Student: The target is a bacterial TauD/TfdA-like domain-containing protein: MPEPTVGFPAAAADFPGKVLEGIEEDLLRYGLGVVRLDEPLPNDHFRKLGSALGTAIPETAPAVQSYVEDGVVLNLLADAGITQDVSLQPFASNPLSLHSEGSGRSVADQPRYIVLMCVEPGDNSASTVLVPMDEVAAGLDAEDLRLLRATRYADAPGVPTVVRARGDHTVFSFRDFQQDALRWVCEAEGATPDAVNGALGRLLARMYDARGASGVLWSRGLLVVIDNTRFFHGRTAGLPHAAARTRHLKRLRIR

The starting nanobody, numbered sequentially, is: QVQLVESGGGLVRTGGSLRLSCAASGSISSILVAKWYRQAPGLQREWIATITRKGLKDYASSVEGRFTGSRENEETVYLYLNNLEPEDTAVYYCEVLLDDDFEWYWGQGTQVTVSS

Here is the predicted structure of the unmutated complex.
């Protein structure tokens, strides 16, 4: 069993070299690249790492602009407390349910990779949770998969189906809606609302029951690249009132 | 100094195939990342594919399943264009990141024309 969340050690001064090469190898093998740097990459190298994986997606949400560097680097300071504002969720201390990034957007508007680097772990104690999509898919029967390959979010033009193939991998565009009802359309032959809602419920159950789930405990210099077509991700609850030091992560989203 | 040369374009019928190549000339260095773009007449340049040195690949949805990127060696990358349609008519460009200076370079473009 691979242990991708342990990662490999490297010196930040060796960038791009072993840092980039090791991340690429682990992304190919696991859909997840983890490197334990002796110190965080400086901003220019962090951006160059992102550009070596694809094209950085601008951070355009108005609510976060004071945290944005160079248009694409989001400085995630865990100081927002608990919120239901989607644009502020990366800053919050509440748990974040499992999802694929941008699940309500077209494939062209979803990131392929999410790059996160810890500048300061702080006293927050929240973990990033990673769940392999292929293991979730292996827990669904053929009829569920047939239905979900024909199911997409309603009222989201251009959104992909909940399940699709990409090479040898099963890709989901899906998030846990918690108490909100998902509005969907399904074009499968013979689909009934009960069958589709049952398939969605079993999908959700598999996401939270996957044995390959792993956690990332942030430490200074830890850098993680998530393939958004290979993993669901989420966050455990943090410590909103007891933290002496604020956690600081940097994020790039890559298309 | 470094120049990128795209080749392999041409005239092809609907449903046909072409192989584009992008090769560095003037200086030898490994291509870390190759990106392919296209620009149809009167439109903006559009990203269509990314291929990294180790073989990570990503494609625009408009071409996924029909176009395939690959590498022959450290200096040359390919883009295979299959099941071509008239809307694929464009000038195709490569942009590469080179290992030795970690800088991006553009090619001059190669014309692909798909006839009915």
């Amino acid at each position: 069993m691979p242990e991708p969340t342990v990662g490999f050690p490297a010196a930040a001064a060796d960038f791009p070299g072993k840092v980039l090469e090791g991340i690429e190898e682990d992304l190919l093998r696991y859909g997840l690249g983890v490197v334990r740097l002796d110190e965080p990459l400086p901003n220019d190298h962090f951006r160059k790492l992102g550009s070596a994986l694809g094209t950085a997606i601008p951070e355009t949400a108005p609510a976060v602009q004071s945290y944005v560097e160079d248009g694409v680097v989001l400085n995630l300071l865990a100081d927002a407390g608990i919120t239901q504002d989607v644009s502020l969720q990366p800053f919050a201390s509440n748990p974040l349910s499992l999802h694929s990034e941008g699940s309500g957007r077209s494939v062209a508007d979803q990131p392929r990779y999410i790059v996160l680097m810890c500048v300061e772990p702080g006293d927050n104690s929240a973990s990033t949770v990673l769940v392999p999509m292929d293991e979730v898919a292996a827990g669904l029967d053929a009829e569920d998969l047939r239905l979900l390959r024909a199911t997409r979010y309603a009222d989201a033009p251009g959104v992909p189906t909940v399940v699709r193939a990409r090479g040898d991998h099963t890709v989901f565009s899906f998030r846990d809606f918690q108490q909100d009802a998902l509005r969907w359309v399904c074009e499968a032959e013979g689909a009934t609302p009960d069958a589709v809602n049952g398939a969605l419920g079993r999908l959700l159950a598999r996401m939270y029951d996957a044995r390959g789930a792993s956690g990332v405990l942030w430490s200074r210099g830890l850098l993680v690249v998530i393939d958004n077509t290979r993993f669901f991700h989420g966050r455990t609850a943090g410590l909103p009132h007891a933290a002496a030091r604020t956690r600081h992560l940097k994020r790039l989203r890559i298309r | 100094q470094v120049q990128l040369v795209e080749s392999g374009g041409g005239l092809v019928r609907t449903g046909g195939s072409l192989r584009l190549s992008c090769a560095a000339s003037g200086s030898i260095s490994s291509i870390l990342v190759a990106k392919w773009y296209r620009q149809a007449p009167g439109l903006q340049r559009e990203w269509i594919a990314t291929i990294t040195r180790k073989g990570l690949k990503d494609y625009a949805s408009s071409v996924e399943g029909r176009f395939t990127g690959s590498r022959e060696n450290e200096e040359t990358v390919y883009l295979y264009l299959n099941n071509l349609e008239p809307e694929d008519t464009a000038v195709y460009y490569c942009e590469v990141l080179l290992d030795d200076d970690f800088e991006w370079y553009w090619g001059q473009g190669t014309q692909v024309t798909v006839s009915s």

Tutor: The structures and effects described here are predictions from a structural model, plausible but never measured.

Student: Would the variant with V33I in CDR1 and K54G and L56V in CDR2 bind less well than the start?

Tutor: Yes, far less well, by prediction. Originally, binder V33 rests on target A52, K54 forms salt bridges with target E21 and E25, and L56 lies against target E24, L27 and L28. The variant has no reliable placement, and no single change can be blamed.

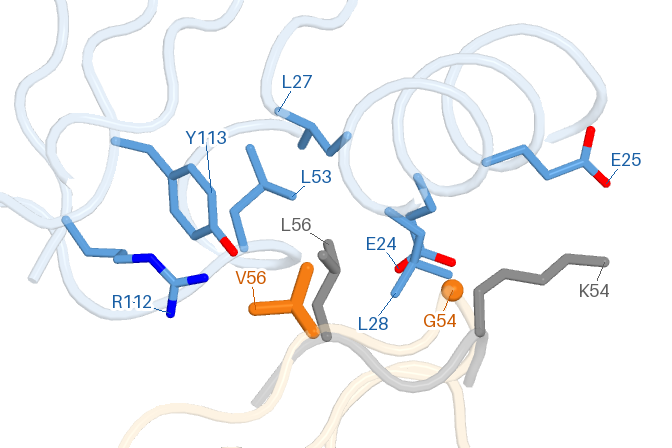
L56V and K54G overlaid on the earlier pose near target E24, E25, L27 and L28, with old side chains gray, new ones orange and target residues blue. Each close-up shows one of several predicted models, with close polar atoms joined by dashes; the text goes by what most predictions agree on, which may be fewer bonds.

Student: Give me a call on R53K in CDR2 with D99E in CDR3: keep, cut, or indifferent?

Tutor: Keep; predicted binding improves, making this the best design so far. Both changes preserve charge. Binder position 53 only grazes target E24 before and after, and 99 has no lasting contact, so the contacts don't explain the gain.

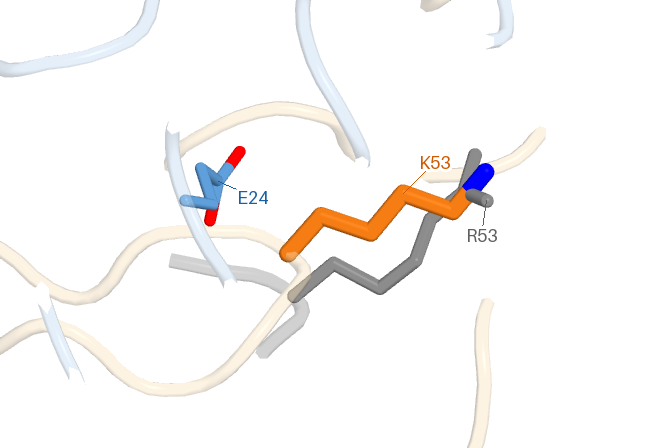
R53K beside target E24.

Student: Does the binder attach better after D58E in CDR2 and L97M in CDR3?

Tutor: No, it is predicted to attach far less well. Binder D58 pairs with target R112 and R166, while L97 touches target A52. Longer side chains might fit poorly at either spot, but no clear pose emerges to tell us.

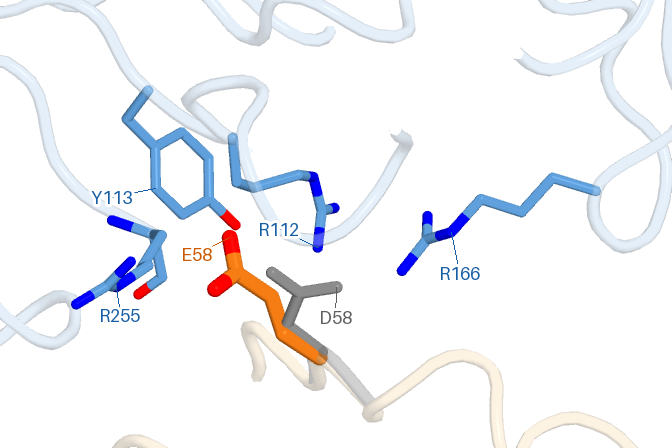
D58E overlaid on the earlier pose near target R112, Y113 and R166.

Student: True or false: L32F, in CDR1, would outperform the best design so far.

Tutor: False; it is expected to underperform. Leucine touches target L20, and the ring adds E21. Other contacts shift, with binder K57 losing its backbone hydrogen bond to target R166 and L97 leaving target A52. The ring may nudge this design out of position.

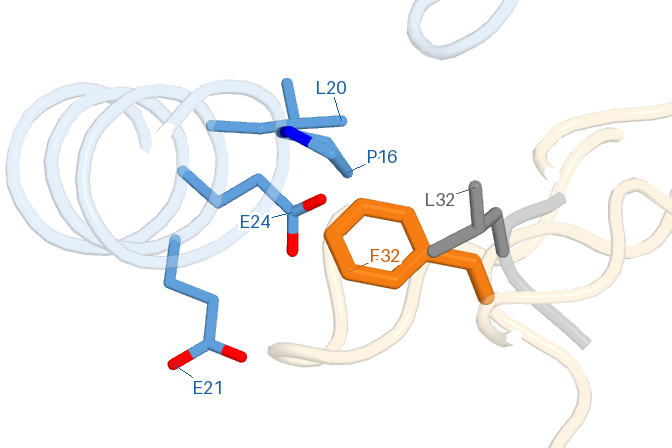
L32F near target L20 and E21.

Student: Would K54V alone bind less well?

Tutor: Yes, predicted binding falls. Valine sits against target E21, E24 and E25 but cannot make lysine's salt bridges, and a backbone hydrogen bond to E24 also goes. In this design, charge pairing with that acidic helix seems to matter.

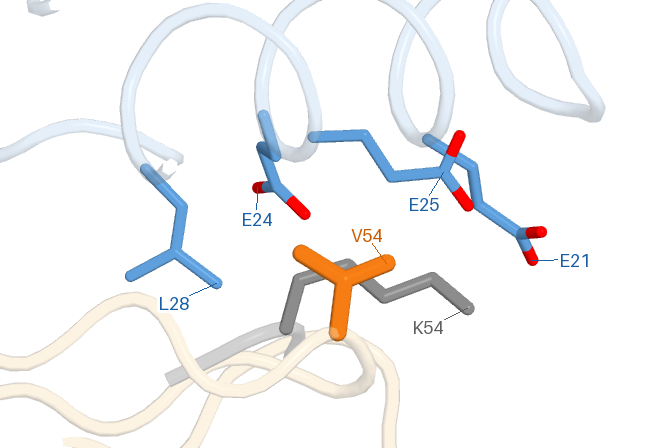
K54V against target E21, E24 and E25.

Student: Your call on L97S?

Tutor: Cut; predicted binding worsens sharply, and the model cannot settle on a pose. Small, polar serine probably cannot replace leucine's nonpolar contact with target A52, though leucine may also support the binder's own loop.

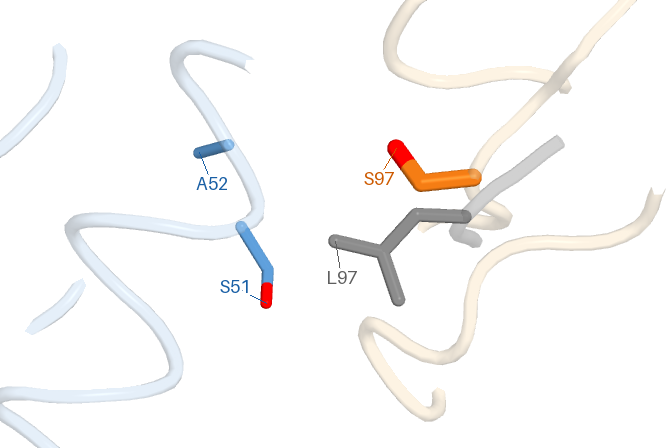
L97S near target S51 and A52.

Student: Is attachment better with K53E, L97P and F102L?

Tutor: No, it is predicted to be far worse, with no dependable pose. K53E puts negative charge near target E24, proline constrains the backbone beside target A52, and F102L removes a CDR3 ring that lies on target F15, P16 and K48. Any could contribute.

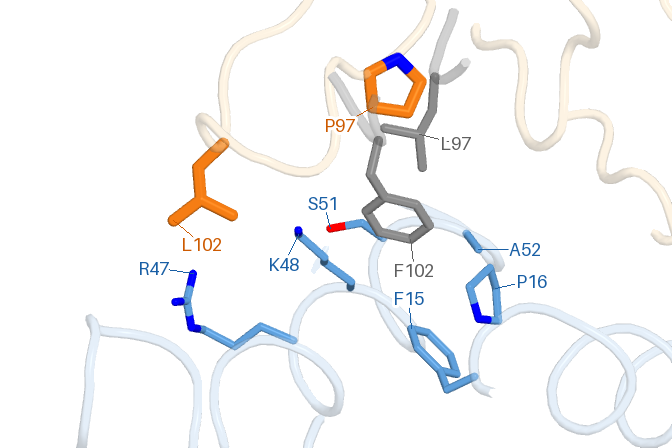
F102L and L97P overlaid on the earlier pose near target F15, P16, K48 and A52.

Student: True or false: L56I with L97I would come out ahead.

Tutor: False; it falls far behind in the model, which finds no convincing pose. Binder L56 fits against target E24, L27, L28 and Y113, and L97 against A52. Isoleucine is similarly greasy but branches closer to the backbone, so shape may matter at one or both sites.

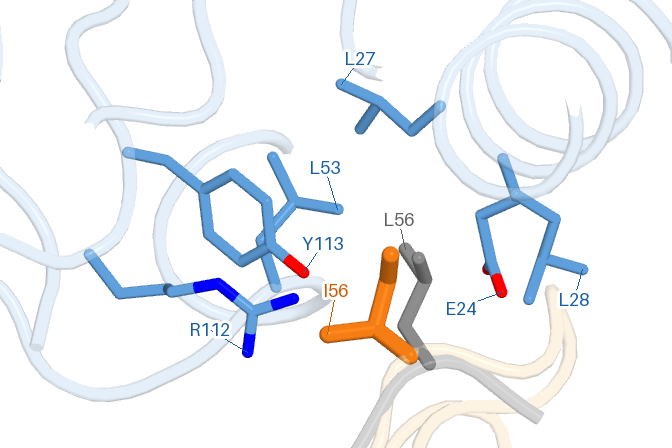
L56I overlaid on the earlier pose near target E24, L27, L28 and Y113.

Student: Would L56R bind less well?

Tutor: No, it is predicted to bind far better, and it becomes the best design so far. Arginine keeps leucine's contact with target L27 and Y113, leaves L28 and reaches L53. It also forms a salt bridge with target E24 and hydrogen bonds to Y113 and the backbone of A52 and L53. The site apparently suits a long side chain whose stem covers nonpolar surface while its charged tip finds polar partners.

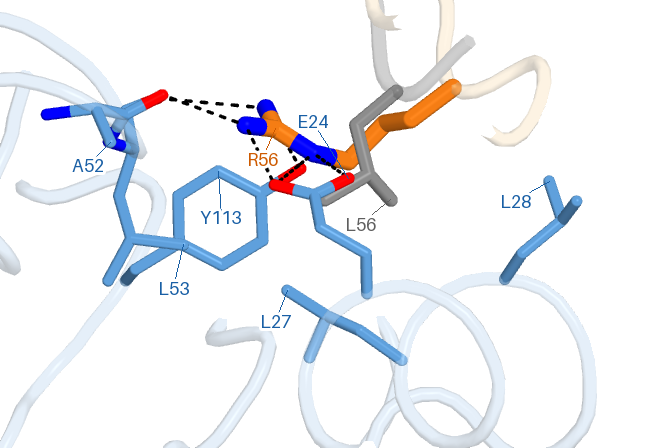
L56R among target E24, L27, A52, L53 and Y113.

Student: Keep, cut, or indifferent on F102Y?

Tutor: Indifferent; predicted binding is about flat, so phenylalanine stays. It touches target F15, P16, L20 and K48, whereas tyrosine lies on P16 and G17. Both make a backbone hydrogen bond to K48, and either ring seems adequate.

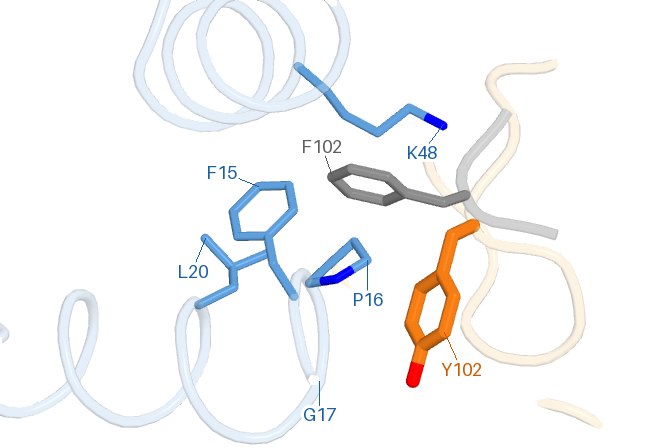
F102Y near target F15, P16, G17, L20 and K48.

Student: Does the binder attach better after L32F, K35N and W104Q?

Tutor: No, far less well in the prediction, and its placement is uncertain. Binder L32 only brushes target L20, but K35 hydrogen-bonds to the backbone of target S51 and G54, and W104 in CDR3 both covers and hydrogen-bonds to S51. Losing lysine's reach or tryptophan's broad face could hurt, though the effects cannot be separated.

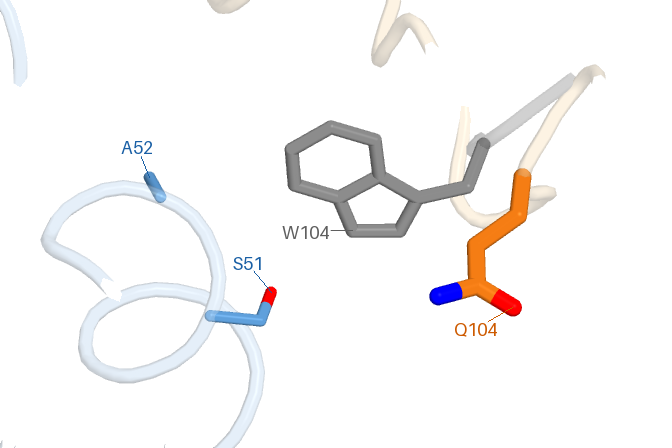
W104Q overlaid on the earlier pose near target S51 and A52.

Student: True or false: R56S with F102Y would outperform the best design so far.

Tutor: False; it is expected to do far worse, with no trustworthy pose. Since F102Y alone is neutral, R56S is the likely cause. Serine is uncharged and probably too short to span target E24, L53 and Y113.

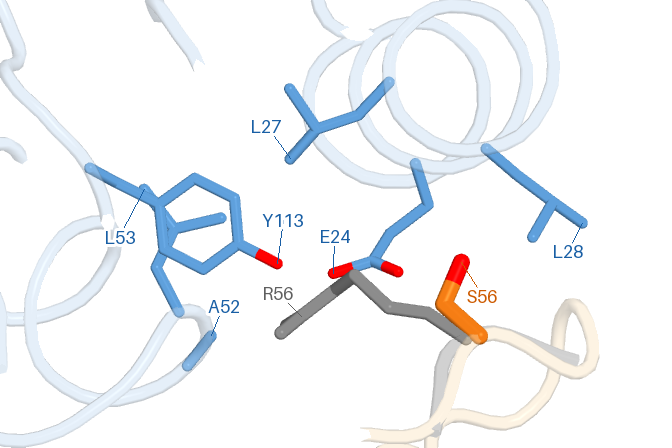
R56S overlaid on the earlier pose near target E24, A52, L53 and Y113.

Student: Would L32F, T50N and K54V together bind less well?

Tutor: No, they are predicted to bind better, and all three carry forward. Binder F32 covers target L20, E21 and E24, where leucine merely skims L20. N50, in CDR2, gains slight contact with target L53 and G54. V54 rests on target E24 and E25 without lysine's salt bridges, but binder K53 now pairs with E21, perhaps compensating. L32F and K54V each hurt alone before R56 is present, so the difference could lie in R56, N50 or the combination.

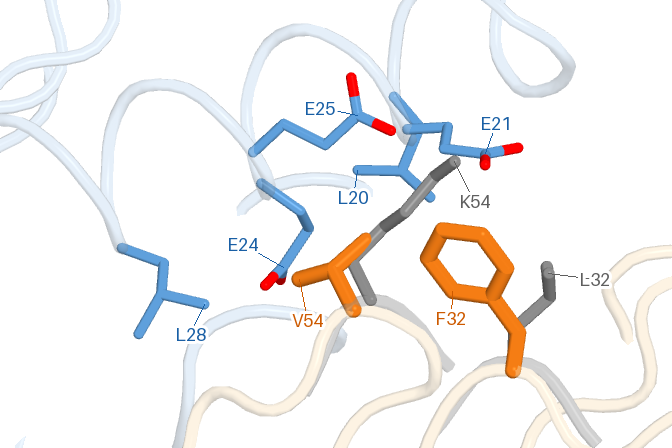
K54V and L32F against target L20, E21, E24 and E25.

Student: What is your call on F32Y with D58E?

Tutor: Cut; predicted binding worsens. Tyrosine gains a hydrogen bond to the backbone of target E21 but leaves E24, while binder E58 keeps aspartate's contacts with target R112 and Y113. Binder K53, R56 and F102 lose packing against target E21, L27 and L20 respectively. The fit may loosen, through either change.

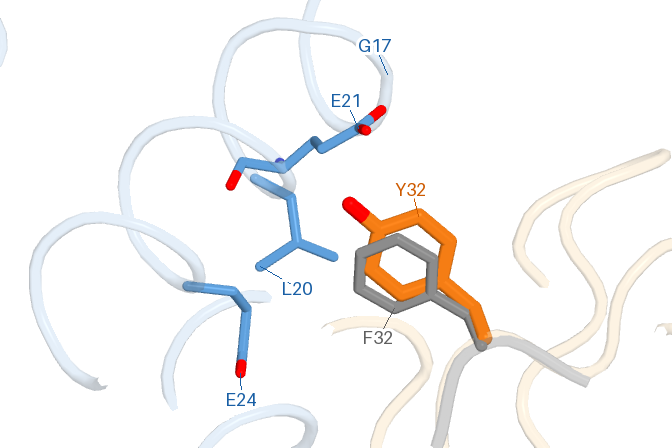
F32Y near target L20, E21 and E24.

Student: Is attachment better after V33M?

Tutor: No, the model has it attaching less well. Both side chains touch target A52, and binder framework residue E64 even regains a salt bridge with target R166. The contacts don't explain the drop.

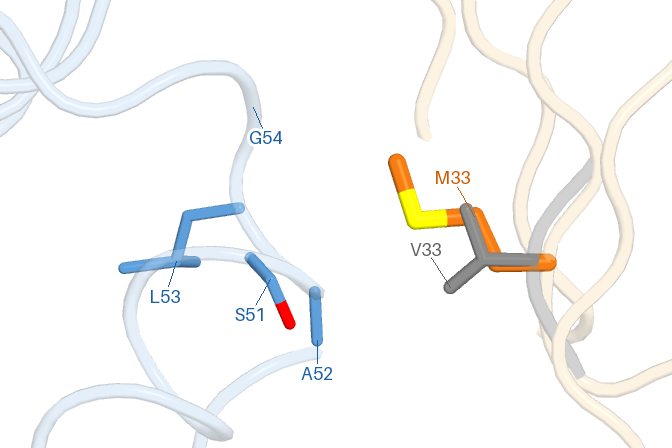
V33M beside target A52.

Student: True or false: F32L, V54G and R56L together would come out ahead.

Tutor: False; predicted binding is far weaker. Binder L32 touches target P16 instead of L20, E21 and E24, and G54 trades valine's packing for a backbone hydrogen bond to E24. L56 touches target E24, L27 and L28 without arginine's polar bonds, and binder K53 loses its salt bridge to E21. Given L56R's earlier effect, reversing it probably contributes.

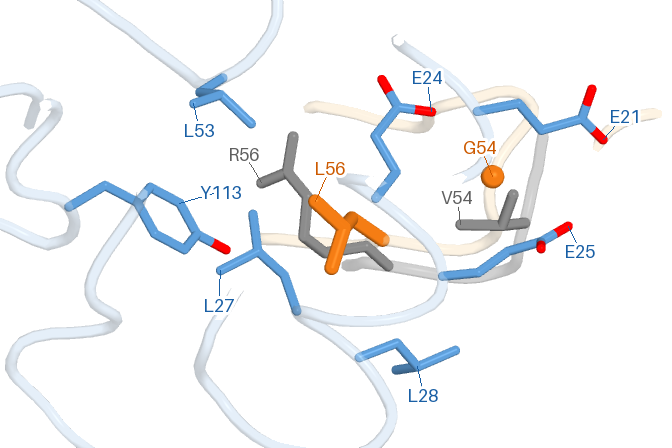
R56L and V54G near target E24, E25, L27 and L28.

Student: Which design is best overall?

Tutor: The one carrying L32F, T50N, R53K, K54V, L56R and D99E, predicted to bind far better than the start: QVQLVESGGGLVRTGGSLRLSCAASGSISSIFVAKWYRQAPGLQREWIANITKVGRKDYASSVEGRFTGSRENEETVYLYLNNLEPEDTAVYYCEVLLEDDFEWYWGQGTQVTVSS

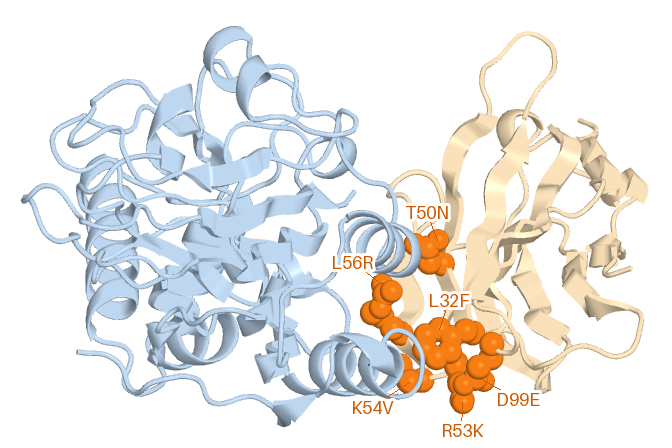
The final complex, with the target pale blue, the binder pale orange and the changed side chains as orange spheres.

Student: What does this target want from a binder?

Tutor: Most clearly, the predictions favor arginine at binder position 56, linking target E24, Y113 and the A52 and L53 backbone. Alongside it and N50, they favor covering the target helix from L20 to E25 with F32 and V54, while K53 pairs with E21.

The modelled interface also uses compact V33 on target A52, K35 reaching the S51 and G54 backbone, W104 on S51, and phenylalanine or tyrosine at 102 near P16. Acidic binder residues D58 and E103 meet target R112 and K48. Several of these are never changed alone, so their importance is less certain.

The predictions argue against shortening R56, putting methionine at 33, or replacing L97 with serine. Every variant that alters L97 fares far worse, although that residue makes no steady target contact in the final design. They also discourage judging a change apart from its neighbors, since F32 and V54 look favorable only in combination with other changes.